# Designing a minibinder against the flagellar protein FlgN

The target was the flagellar protein FlgN from the PVC group, possibly a single domain of it.

Target sequence: MNTAEFLSSLAVELGDYLEVCGRAYQLVQEENRYLNSSSPRDAYSKSEERKELLERVSGAMVRIKAHKALWAKIPAGERVKHMNISQLIKQNMDLIMKTVMLDRENEKLMLKHGMVPPDRLPSSAQNNPGAVAGMYQRNQPGG

Starting minibinder sequence: MDLIEMMMLLALYIQYRQMLEEAAEASSGSGSPSTVSSLARRLREAERAFDEFYDEFIRKLGNNDDDDDDDDDE

Backbone model:
């Protein structure tokens, strides 16, 4: 595969992955709407859509990892000629960040609604929860 | 944290939420607590790396808030 064919393939894969990330963000947004509604447990209704999404993310990750290793071997002076690839990478990272941040908010709402088993709490028991929670009164202006 | 690490983090979040949903639906009798605990542990480890990256990324993007205390002309 010559460099032009490789770069075209990488751009296609990054564009396809950006679509997958967009689907992930929309799903997390829909879950957020349920969690803020009178029926928060309906956020659990996306199981089949989430399974499909996980398969697409995992497959795309394998393909992009292989392409990105070759991208890293291209001299920096040559890479600046392909700003579309750098832009696609940034767009994916931005969208992943938005998705993860919103999903973290959804986890907080799930905890508030009692939807997460207490012995499975991921970060709040490991991070310094007592120090932060103890400093804020729920009814005070600071918290 | 590069794109590949962020893609792994996204996959872990999706997988964790999938497992929580399965555990919640099967709380009447079929969820696997050890699998959920193992995945939650992996997610917490990856989440720590993401938090460090996120803090740096937000500061560098800045959305153009000034770092210094300029005068009141804004």
């Amino acid at each position: 595969m010559n460099t032009a064919e490789f770069l075209s393939s990488l751009a296609v894969e990054l564009g396809d992955y950006l679509e997958v990330c967009g689907r992930a963000y929309q799903l997390v947004q829909e879950e957020n709407r349920y969690l803020n509604s009178s029926s928060p447990r309906d956020a659990y209704s996306k199981s089949e859509e989430r399974k499909e999404l996980l398969e697409r993310v995992s497959g795309a990750m394998v393909r992009i990892k292989a392409h990105k290793a070759l991208w890293a071997k291209i001299p920096a002076g040559e890479r600046v000629k392909h700003m579309n690839i750098s832009q696609l990478i940034k767009q994916n990272m931005d969208l992943i960040m938005k998705t993860v941040m919103l999903d973290r908010e959804n986890e907080k709402l799930m905890l508030k609604h009692g939807m997460v088993p207490p012995d499975r709490l991921p970060s709040s028991a490991q991070n310094n929860p007592g120090a932060v929670a103890g400093m804020y009164q729920r009814n005070q202006p600071g918290g | 944290m590069d794109l590949i690490e962020m893609m792994m983090l996204l996959a872990l979040y999706i997988q964790y939420r999938q497992m929580l949903e399965e555990a919640a639906e099967a709380s009447s009798g079929s969820g696997s607590p050890s699998t959920v605990s193992s995945l939650a542990r992996r997610l917490r480890e990856a989440e720590r790396a993401f938090d460090e990256f996120y803090d740096e990324f937000i500061r560098k993007l800045g959305n153009n808030d000034d770092d210094d205390d300029d005068d009141d002309d804004e």

Nothing was measured in the lab; both the structures and the effect of each change are computational predictions.

## 1. Leu9Trp

Leu9, in the binder's first helix, rested against target Val100. The predicted outcome of Leu9Trp was weaker engagement of FlgN, so the starting design remained the current lead. The tryptophan found no stable partner. Leucine apparently fitted against the small valine in a way that a broad, rigid indole could not.

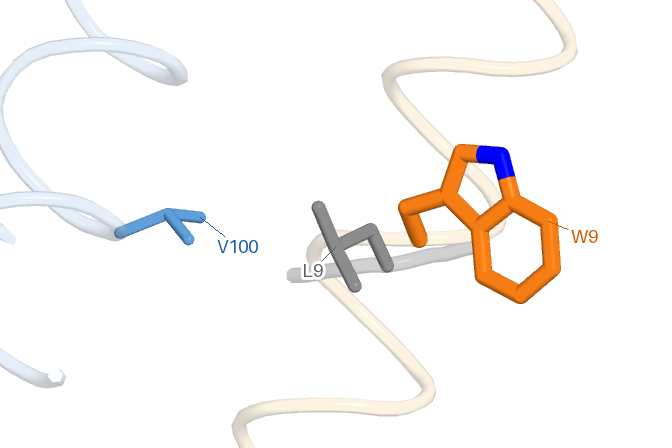
Leu9Trp near target Val100, with the old side chain in gray, the new one in orange and target residues in blue. In every panel, a dashed line is a polar contact in that particular model; the description keeps to bonds found in a majority of the models.

## 2. Ala24Tyr + Leu43Tyr

Binder Ala24, in the first helix, touched target Tyr44, while Leu43, in the second, had no consistent contact. The double variant was judged highly beneficial for predicted binding and became the current lead.

Tyr24 kept the contact with target Tyr44, hydrogen-bonded to Arg41 and reached Met115 and Val116 in a target loop. Tyr43 lay against target Pro117 and Arg120, hydrogen-bonding to the latter. The rings probably extended the interface over surface that the smaller residues had left uncovered, although the credit cannot be divided between them.

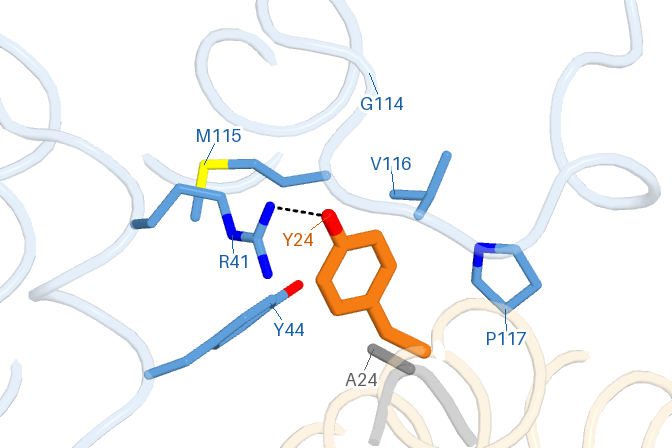
Ala24Tyr with target Arg41, Tyr44 and the stretch from Gly114 to Pro117.

## 3. Tyr13Arg

Tyr13, in the binder's first helix, lay against target Thr99, Val100 and Asp103. With Tyr13Arg, computed affinity rose above that of the current lead, and this design took over, carrying both earlier tyrosines.

Arg13 formed salt bridges with target Asp103 and Glu107 and a hydrogen bond to the Asp103 backbone. Binder Tyr16 also switched its hydrogen bond from Asp103 to Glu107. Pairing with two carboxylates seems to have outweighed the cost of sitting beside positively charged target Arg104.

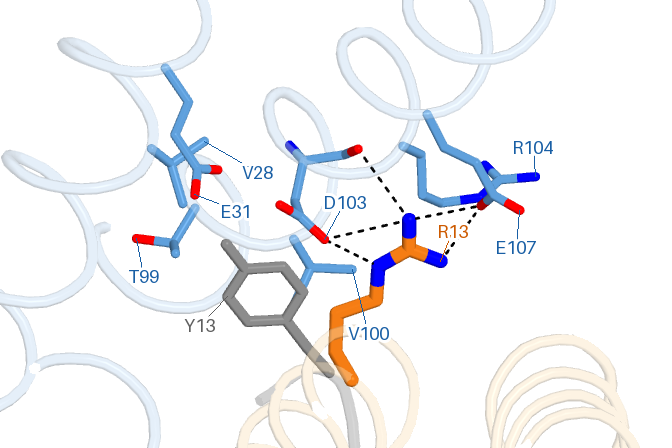
Tyr13Arg among target residues including Val100, Asp103, Arg104 and Glu107.

## 4. Leu20Tyr

Binder Leu20, in the first helix, leaned on target Pro117. Leu20Tyr made essentially no difference to modelled engagement and was not kept. The tyrosine added contacts with target Met110 and Met115, including a hydrogen bond to the Met115 backbone, but binder Tyr43 lost its hydrogen bond to target Asp119. The gains and the loss may have cancelled.

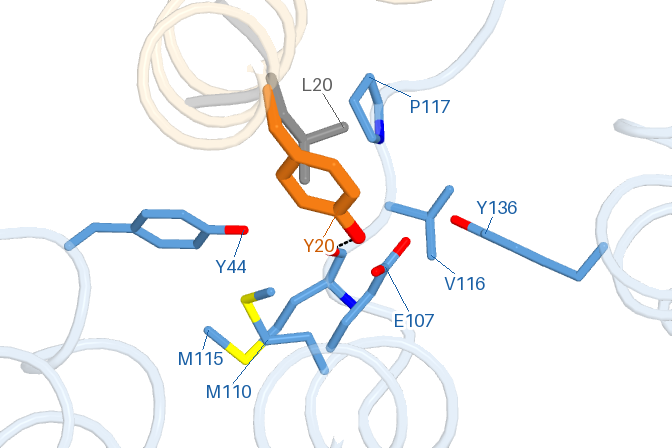
Leu20Tyr near target Met110, Met115, Val116 and Pro117.

## 5. Asp51Asn

Asp51, in the binder's second helix, had no lasting target contact in the current lead. The prediction rated Asp51Asn inconsequential, and the aspartate stayed. Asparagine made no contact either, so removing the charge presumably disturbed nothing the interface relied on.

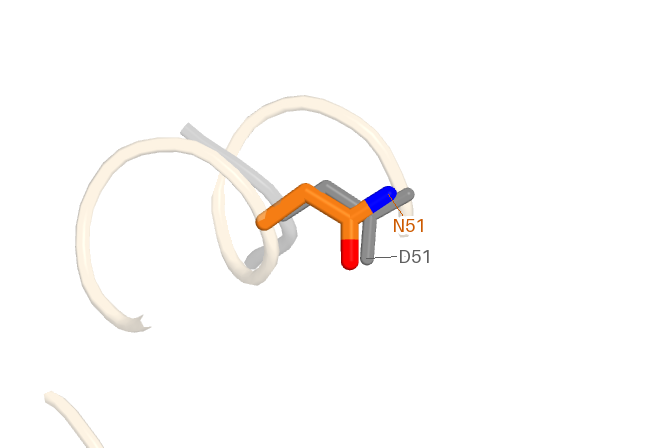
Asp51Asn, with no target residue close enough to be drawn.

## 6. Arg17Lys

Arg17, in the binder's first helix, formed salt bridges with target Glu31 and Asp103 and lay against Met110 and the like-charged Arg50. The Arg17Lys variant's predicted affinity fell far below that of the current lead, and it was dropped.

Lysine retained both salt bridges, so the local contacts do not readily explain the loss. Arginine's longer reach and flat guanidinium group may span two carboxylates better than a single amine does. Further along the helix, binder Leu20 and Ala23 lost target Pro117, hinting at altered seating.

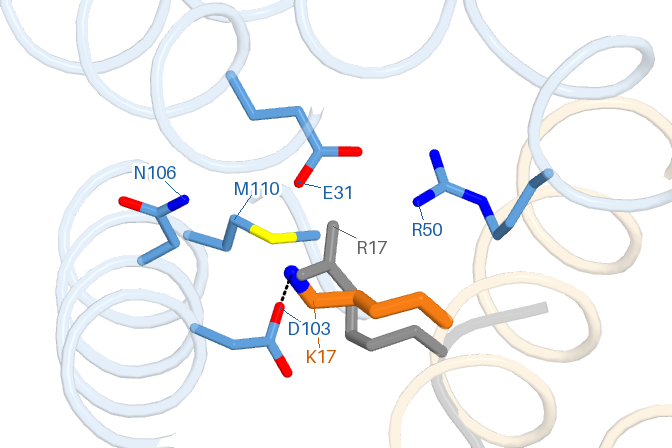
Arg17Lys with target Glu31, Arg50, Asp103, Asn106 and Met110.

## 7. Arg17Lys + Tyr54Phe

The same change at the binder's Glu31–Asp103 bridging position was paired with one at Tyr54, a second-helix residue that touched target Met101 and hydrogen-bonded to Arg104. The computed result was a large loss of engagement, leaving the current lead in place.

The binder shifted on the target. Phe54, lacking a hydroxyl, gave up the hydrogen bond but added contacts with target Met97 and Val100. Since Arg17Lys had been very costly alone, this design says little about phenylalanine except that it offered no rescue.

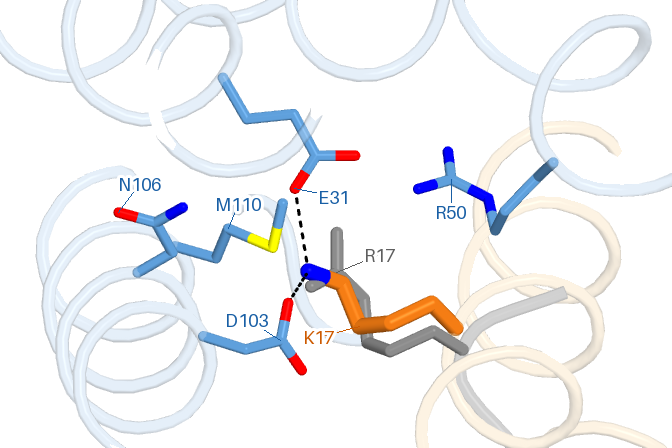
Arg17Lys in the double variant, near target Glu31, Arg50, Asp103 and Met110.

## 8. Leu20Gln + Asp73Gly

Binder Leu20 touched target Pro117, whereas Asp73, in the acidic tail, had no regular partner. The pair was judged neutral for predicted binding and was not adopted. Gln20 traded the proline contact for a hydrogen bond to target Tyr44, and binder Tyr43 lost touch with target Asp119. Gly73 remained unengaged. This looked like a roughly even exchange.

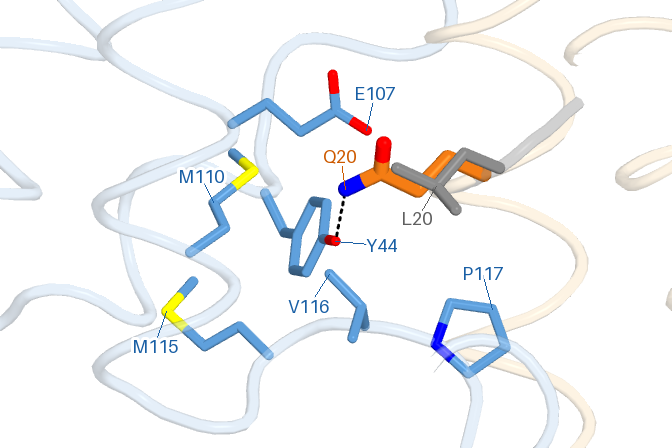
Leu20Gln near target Tyr44, Met110, Met115 and Pro117.

## 9. Ala40Glu

Ala40, in the binder's second helix, only grazed target Asp119. Modelled affinity for Ala40Glu sank well below that of the current lead, so alanine was retained.

The glutamate merely brushed target Arg120. Elsewhere, binder Tyr16 lost target Glu107, and Arg13 lost its hydrogen bond to the target's Asp103 backbone. A negative charge near Asp119 may have unsettled this region, though such sparse local contacts leave the explanation uncertain.

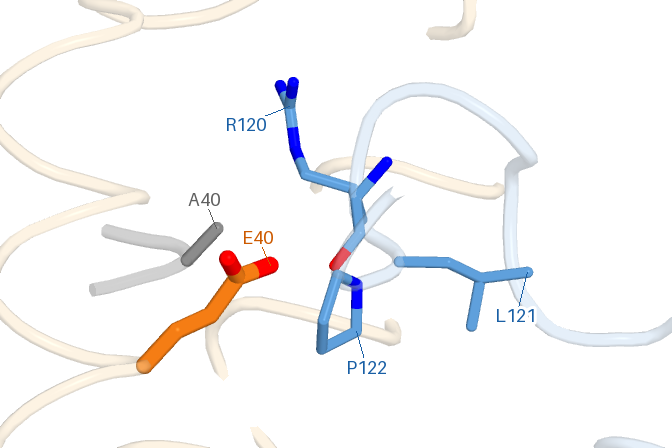
Ala40Glu near target Arg120, Leu121 and Pro122, with the old binder laid onto the new pose.

## 10. Glu74Asp

Glu74, the binder's C-terminal residue, made no persistent contact with FlgN. Glu74Asp left predicted engagement about where it was and was not carried forward. The aspartate was equally unattached, and shortening a free side chain while keeping its charge probably altered very little.

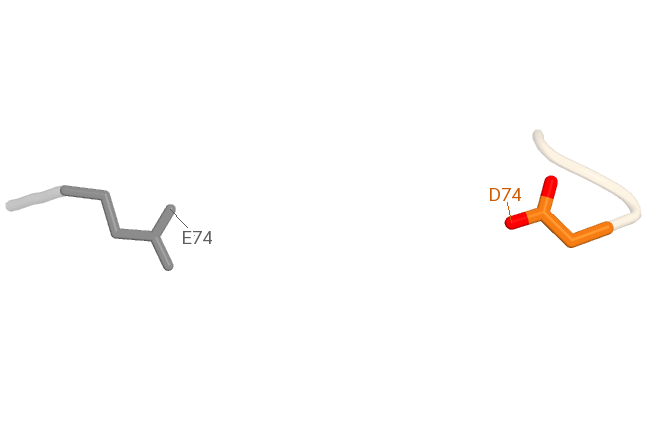
Glu74Asp, with the old binder laid onto the new pose and no target residue near enough to be drawn.

## 11. Tyr16Phe + Asp69Pro

Tyr16, in the binder's first helix, lay against target Glu107 and hydrogen-bonded to it; Asp69, in the tail, had no stable contact. The combination was computed to be strongly detrimental and was discarded.

Neither new residue held on to the target, and the binder moved, losing contacts at its Leu9, Gln18 and Leu20. The missing tyrosine hydroxyl is the more plausible cause, but neither change was tested separately.

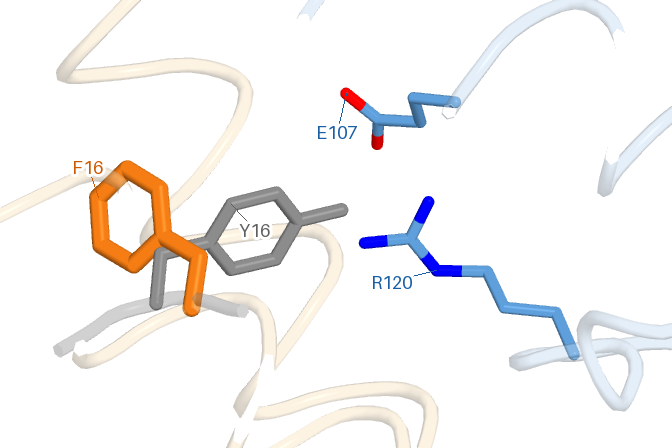
Tyr16Phe near target Glu107 and Arg120.

## 12. Leu20Gln

Here binder Leu20, the neighbor of target Pro117, became glutamine with no accompanying change. Expected affinity stayed about level with the current lead, which kept its leucine. Gln20 again hydrogen-bonded to target Tyr44, while binder Tyr43 again lost target Asp119. With leucine, tyrosine and glutamine faring alike, this position appeared tolerant of both size and polarity.

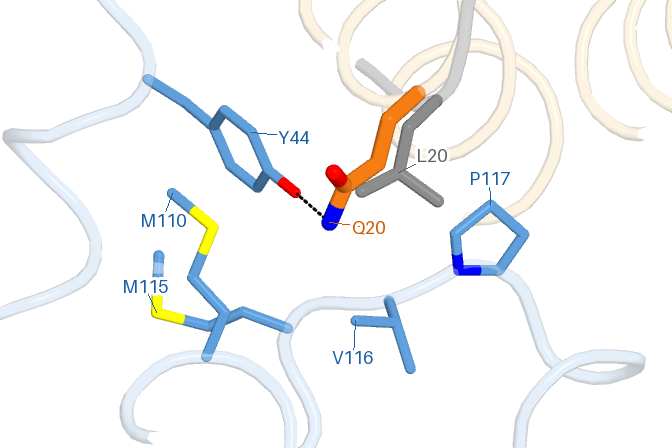
Leu20Gln as a single change, with target Tyr44, Met110, Met115, Val116 and Pro117.

## 13. Ile58Met + Asp70Gln

Neither Ile58, in the binder's second helix, nor Asp70, in its tail, touched the target consistently. The changes had no appreciable effect on predicted engagement and were set aside. Neither replacement gained a partner, suggesting that even a flexible methionine at position 58 had little useful surface within reach.

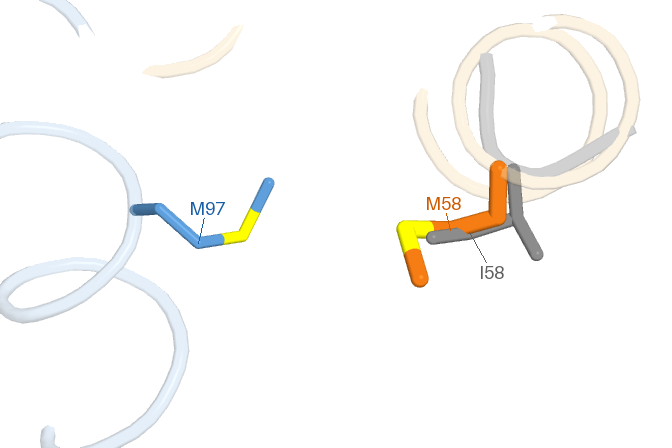
Ile58Met near target Met97.

## 14. Ala40Lys

Binder Ala40, in marginal contact with target Asp119, was this time given a positive charge. The modelled verdict was neutral, and the current lead stood. Lys40 lay against Asp119 without forming a salt bridge. Because a long side chain was tolerated here, the penalty for glutamate more likely reflected charge than bulk.

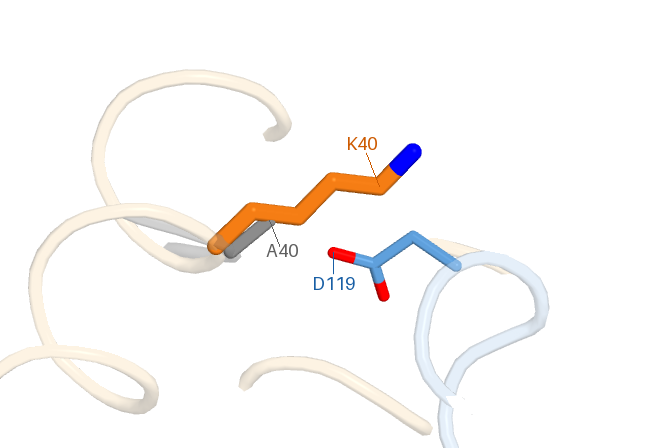
Ala40Lys beside target Asp119.

## 15. Glu47Ile

Glu47, in the binder's second helix, formed a salt bridge with target Arg120 while sitting close to the like-charged Glu107. Predicted affinity for Glu47Ile dropped below that of the current lead, and the glutamate was kept.

Ile47 pressed against target Glu107, the salt bridge disappeared, and binder Tyr16 lost its own hold on Glu107. Any relief from repulsion was apparently too small to pay for those polar interactions.

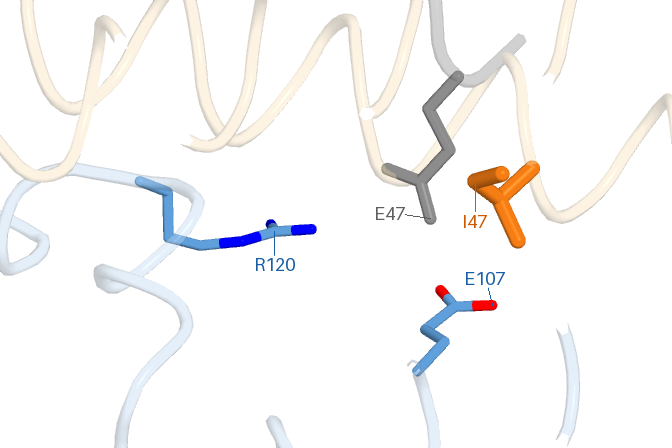
Glu47Ile with target Glu107 and Arg120.

## 16. Asp2Asn + Asp73Asn

Asp2, at the binder's N-terminal end, lightly touched target Lys68 and Met93, while Asp73 had no settled contact. Computed engagement was effectively unchanged, so neither change was retained. Asn2 just brushed Met93, and Asn73 stayed free. These two terminal charges seemed to contribute little.

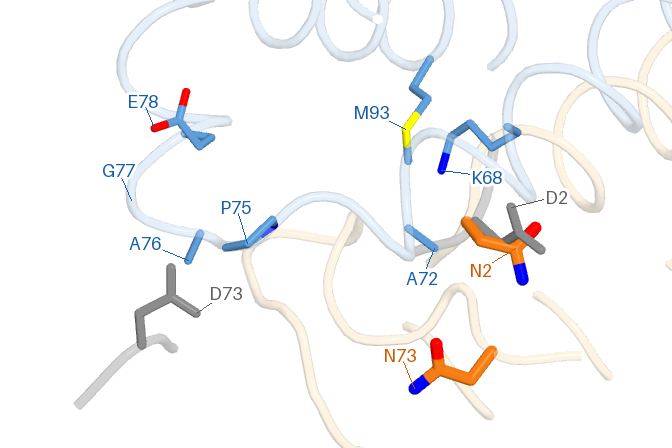
Asp2Asn + Asp73Asn, with target residues including Lys68, Glu78 and Met93.

## 17. Gln18Asn + Ala23Glu

In the binder's first helix, Gln18 hydrogen-bonded to target Ser47 and lay against Arg50 and Lys51, while Ala23 touched target Pro117. The pair was predicted to be severely detrimental and was rejected.

The shorter Asn18 kept its packing but lost the hydrogen bond. Glu23 exchanged the proline contact for a salt bridge with target Arg120, and binder Tyr16 lost target Glu107. Either change could have been responsible; the new salt bridge evidently did not compensate.

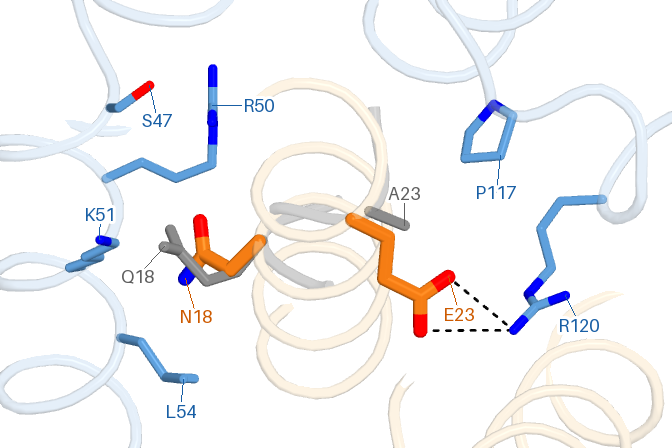
Gln18Asn + Ala23Glu with target Ser47, Arg50, Lys51, Pro117 and Arg120.

## 18. Leu9Lys

Binder Leu9 still rested on target Val100 in the current lead. With Leu9Lys, expected affinity fell steeply, and leucine was retained.

Lysine made no stable contact and the binder shifted, with Arg13 losing its hydrogen bond to the target's Asp103 backbone. Tryptophan had also failed to hold Val100, so this site probably needs a nonpolar side chain of moderate size.

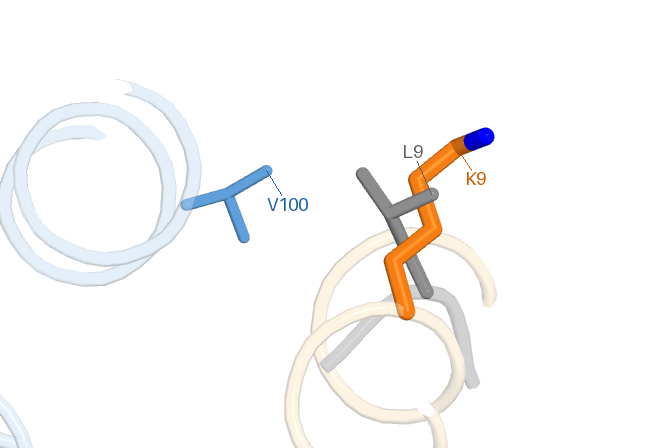
Leu9Lys near target Val100.

## 19. Met7Phe + Asp70Ser

Met7, in the binder's first helix, nestled against target Tyr17, Met61 and Ile64; Asp70 had no regular partner. Predicted engagement was about the same, and the current lead was unchanged.

Phe7 kept those neighbors and also reached target Cys21, Val57, Ala60 and Ile96, while Ser70 stayed free. However, binder Leu3 lost target Ile89 and Met93, and binder Gln15 lost target Leu54. The ring seems to have redistributed the hydrophobic packing without a net gain.

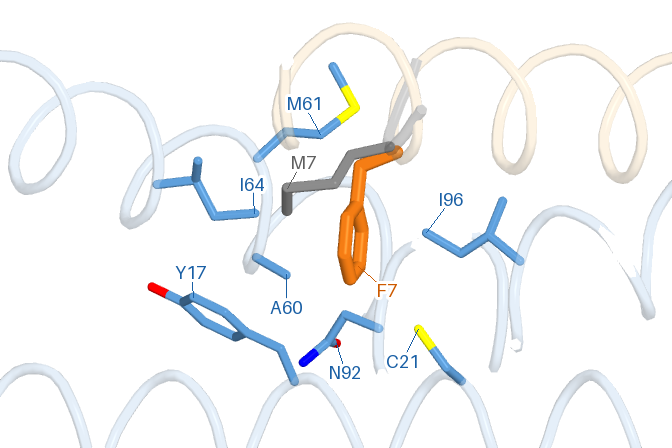
Met7Phe among target residues including Tyr17, Cys21, Met61, Ile64 and Ile96.

## The final design and what FlgN favors

The best design overall was design 3, carrying Tyr13Arg + Ala24Tyr + Leu43Tyr. It was predicted to bind far better than the starting minibinder, with a confidently modelled interface.

Final sequence: MDLIEMMMLLALRIQYRQMLEEAYEASSGSGSPSTVSSLARRYREAERAFDEFYDEFIRKLGNNDDDDDDDDDE

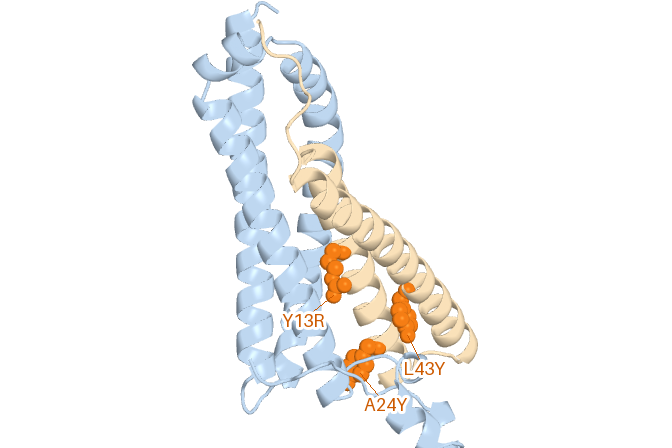
The final complex, with FlgN in pale blue, the binder in pale orange and side chains that differ from the start as orange spheres.

The predictions favored a first helix that was hydrophobic at its start and polar in its middle. Binder Leu3, Ile4, Met6, Met7 and Leu10 covered a surface including target Met61, Ile64, Met93 and Ile96, although only position 7 among these was varied. Against target Val100, binder position 9 preferred leucine to tryptophan or lysine. From the second helix, Phe50, Tyr54 and Phe57 added packing along target Met97 to Arg104.

In the middle, target Glu31, Asp103 and Glu107 favored arginines at binder positions 13 and 17, and lysine was a poor substitute at 17. Binder Glu47 was worth keeping opposite target Arg120. So, less certainly, were Tyr16, Gln18 and Ala23, which were only changed in pairs. At the far end, tyrosines at binder positions 24 and 43 together gave the largest predicted gain, covering target Tyr44 and the Met115–Arg120 stretch.

The predictions argued against glutamate at binder position 40, near target Asp119, and against giving up the polar contacts around target Asp103 and Glu107. The changes tried at binder positions 2, 20, 51 and 58, and at 70, 73 and 74 in the tail, were tolerated but brought no computed benefit.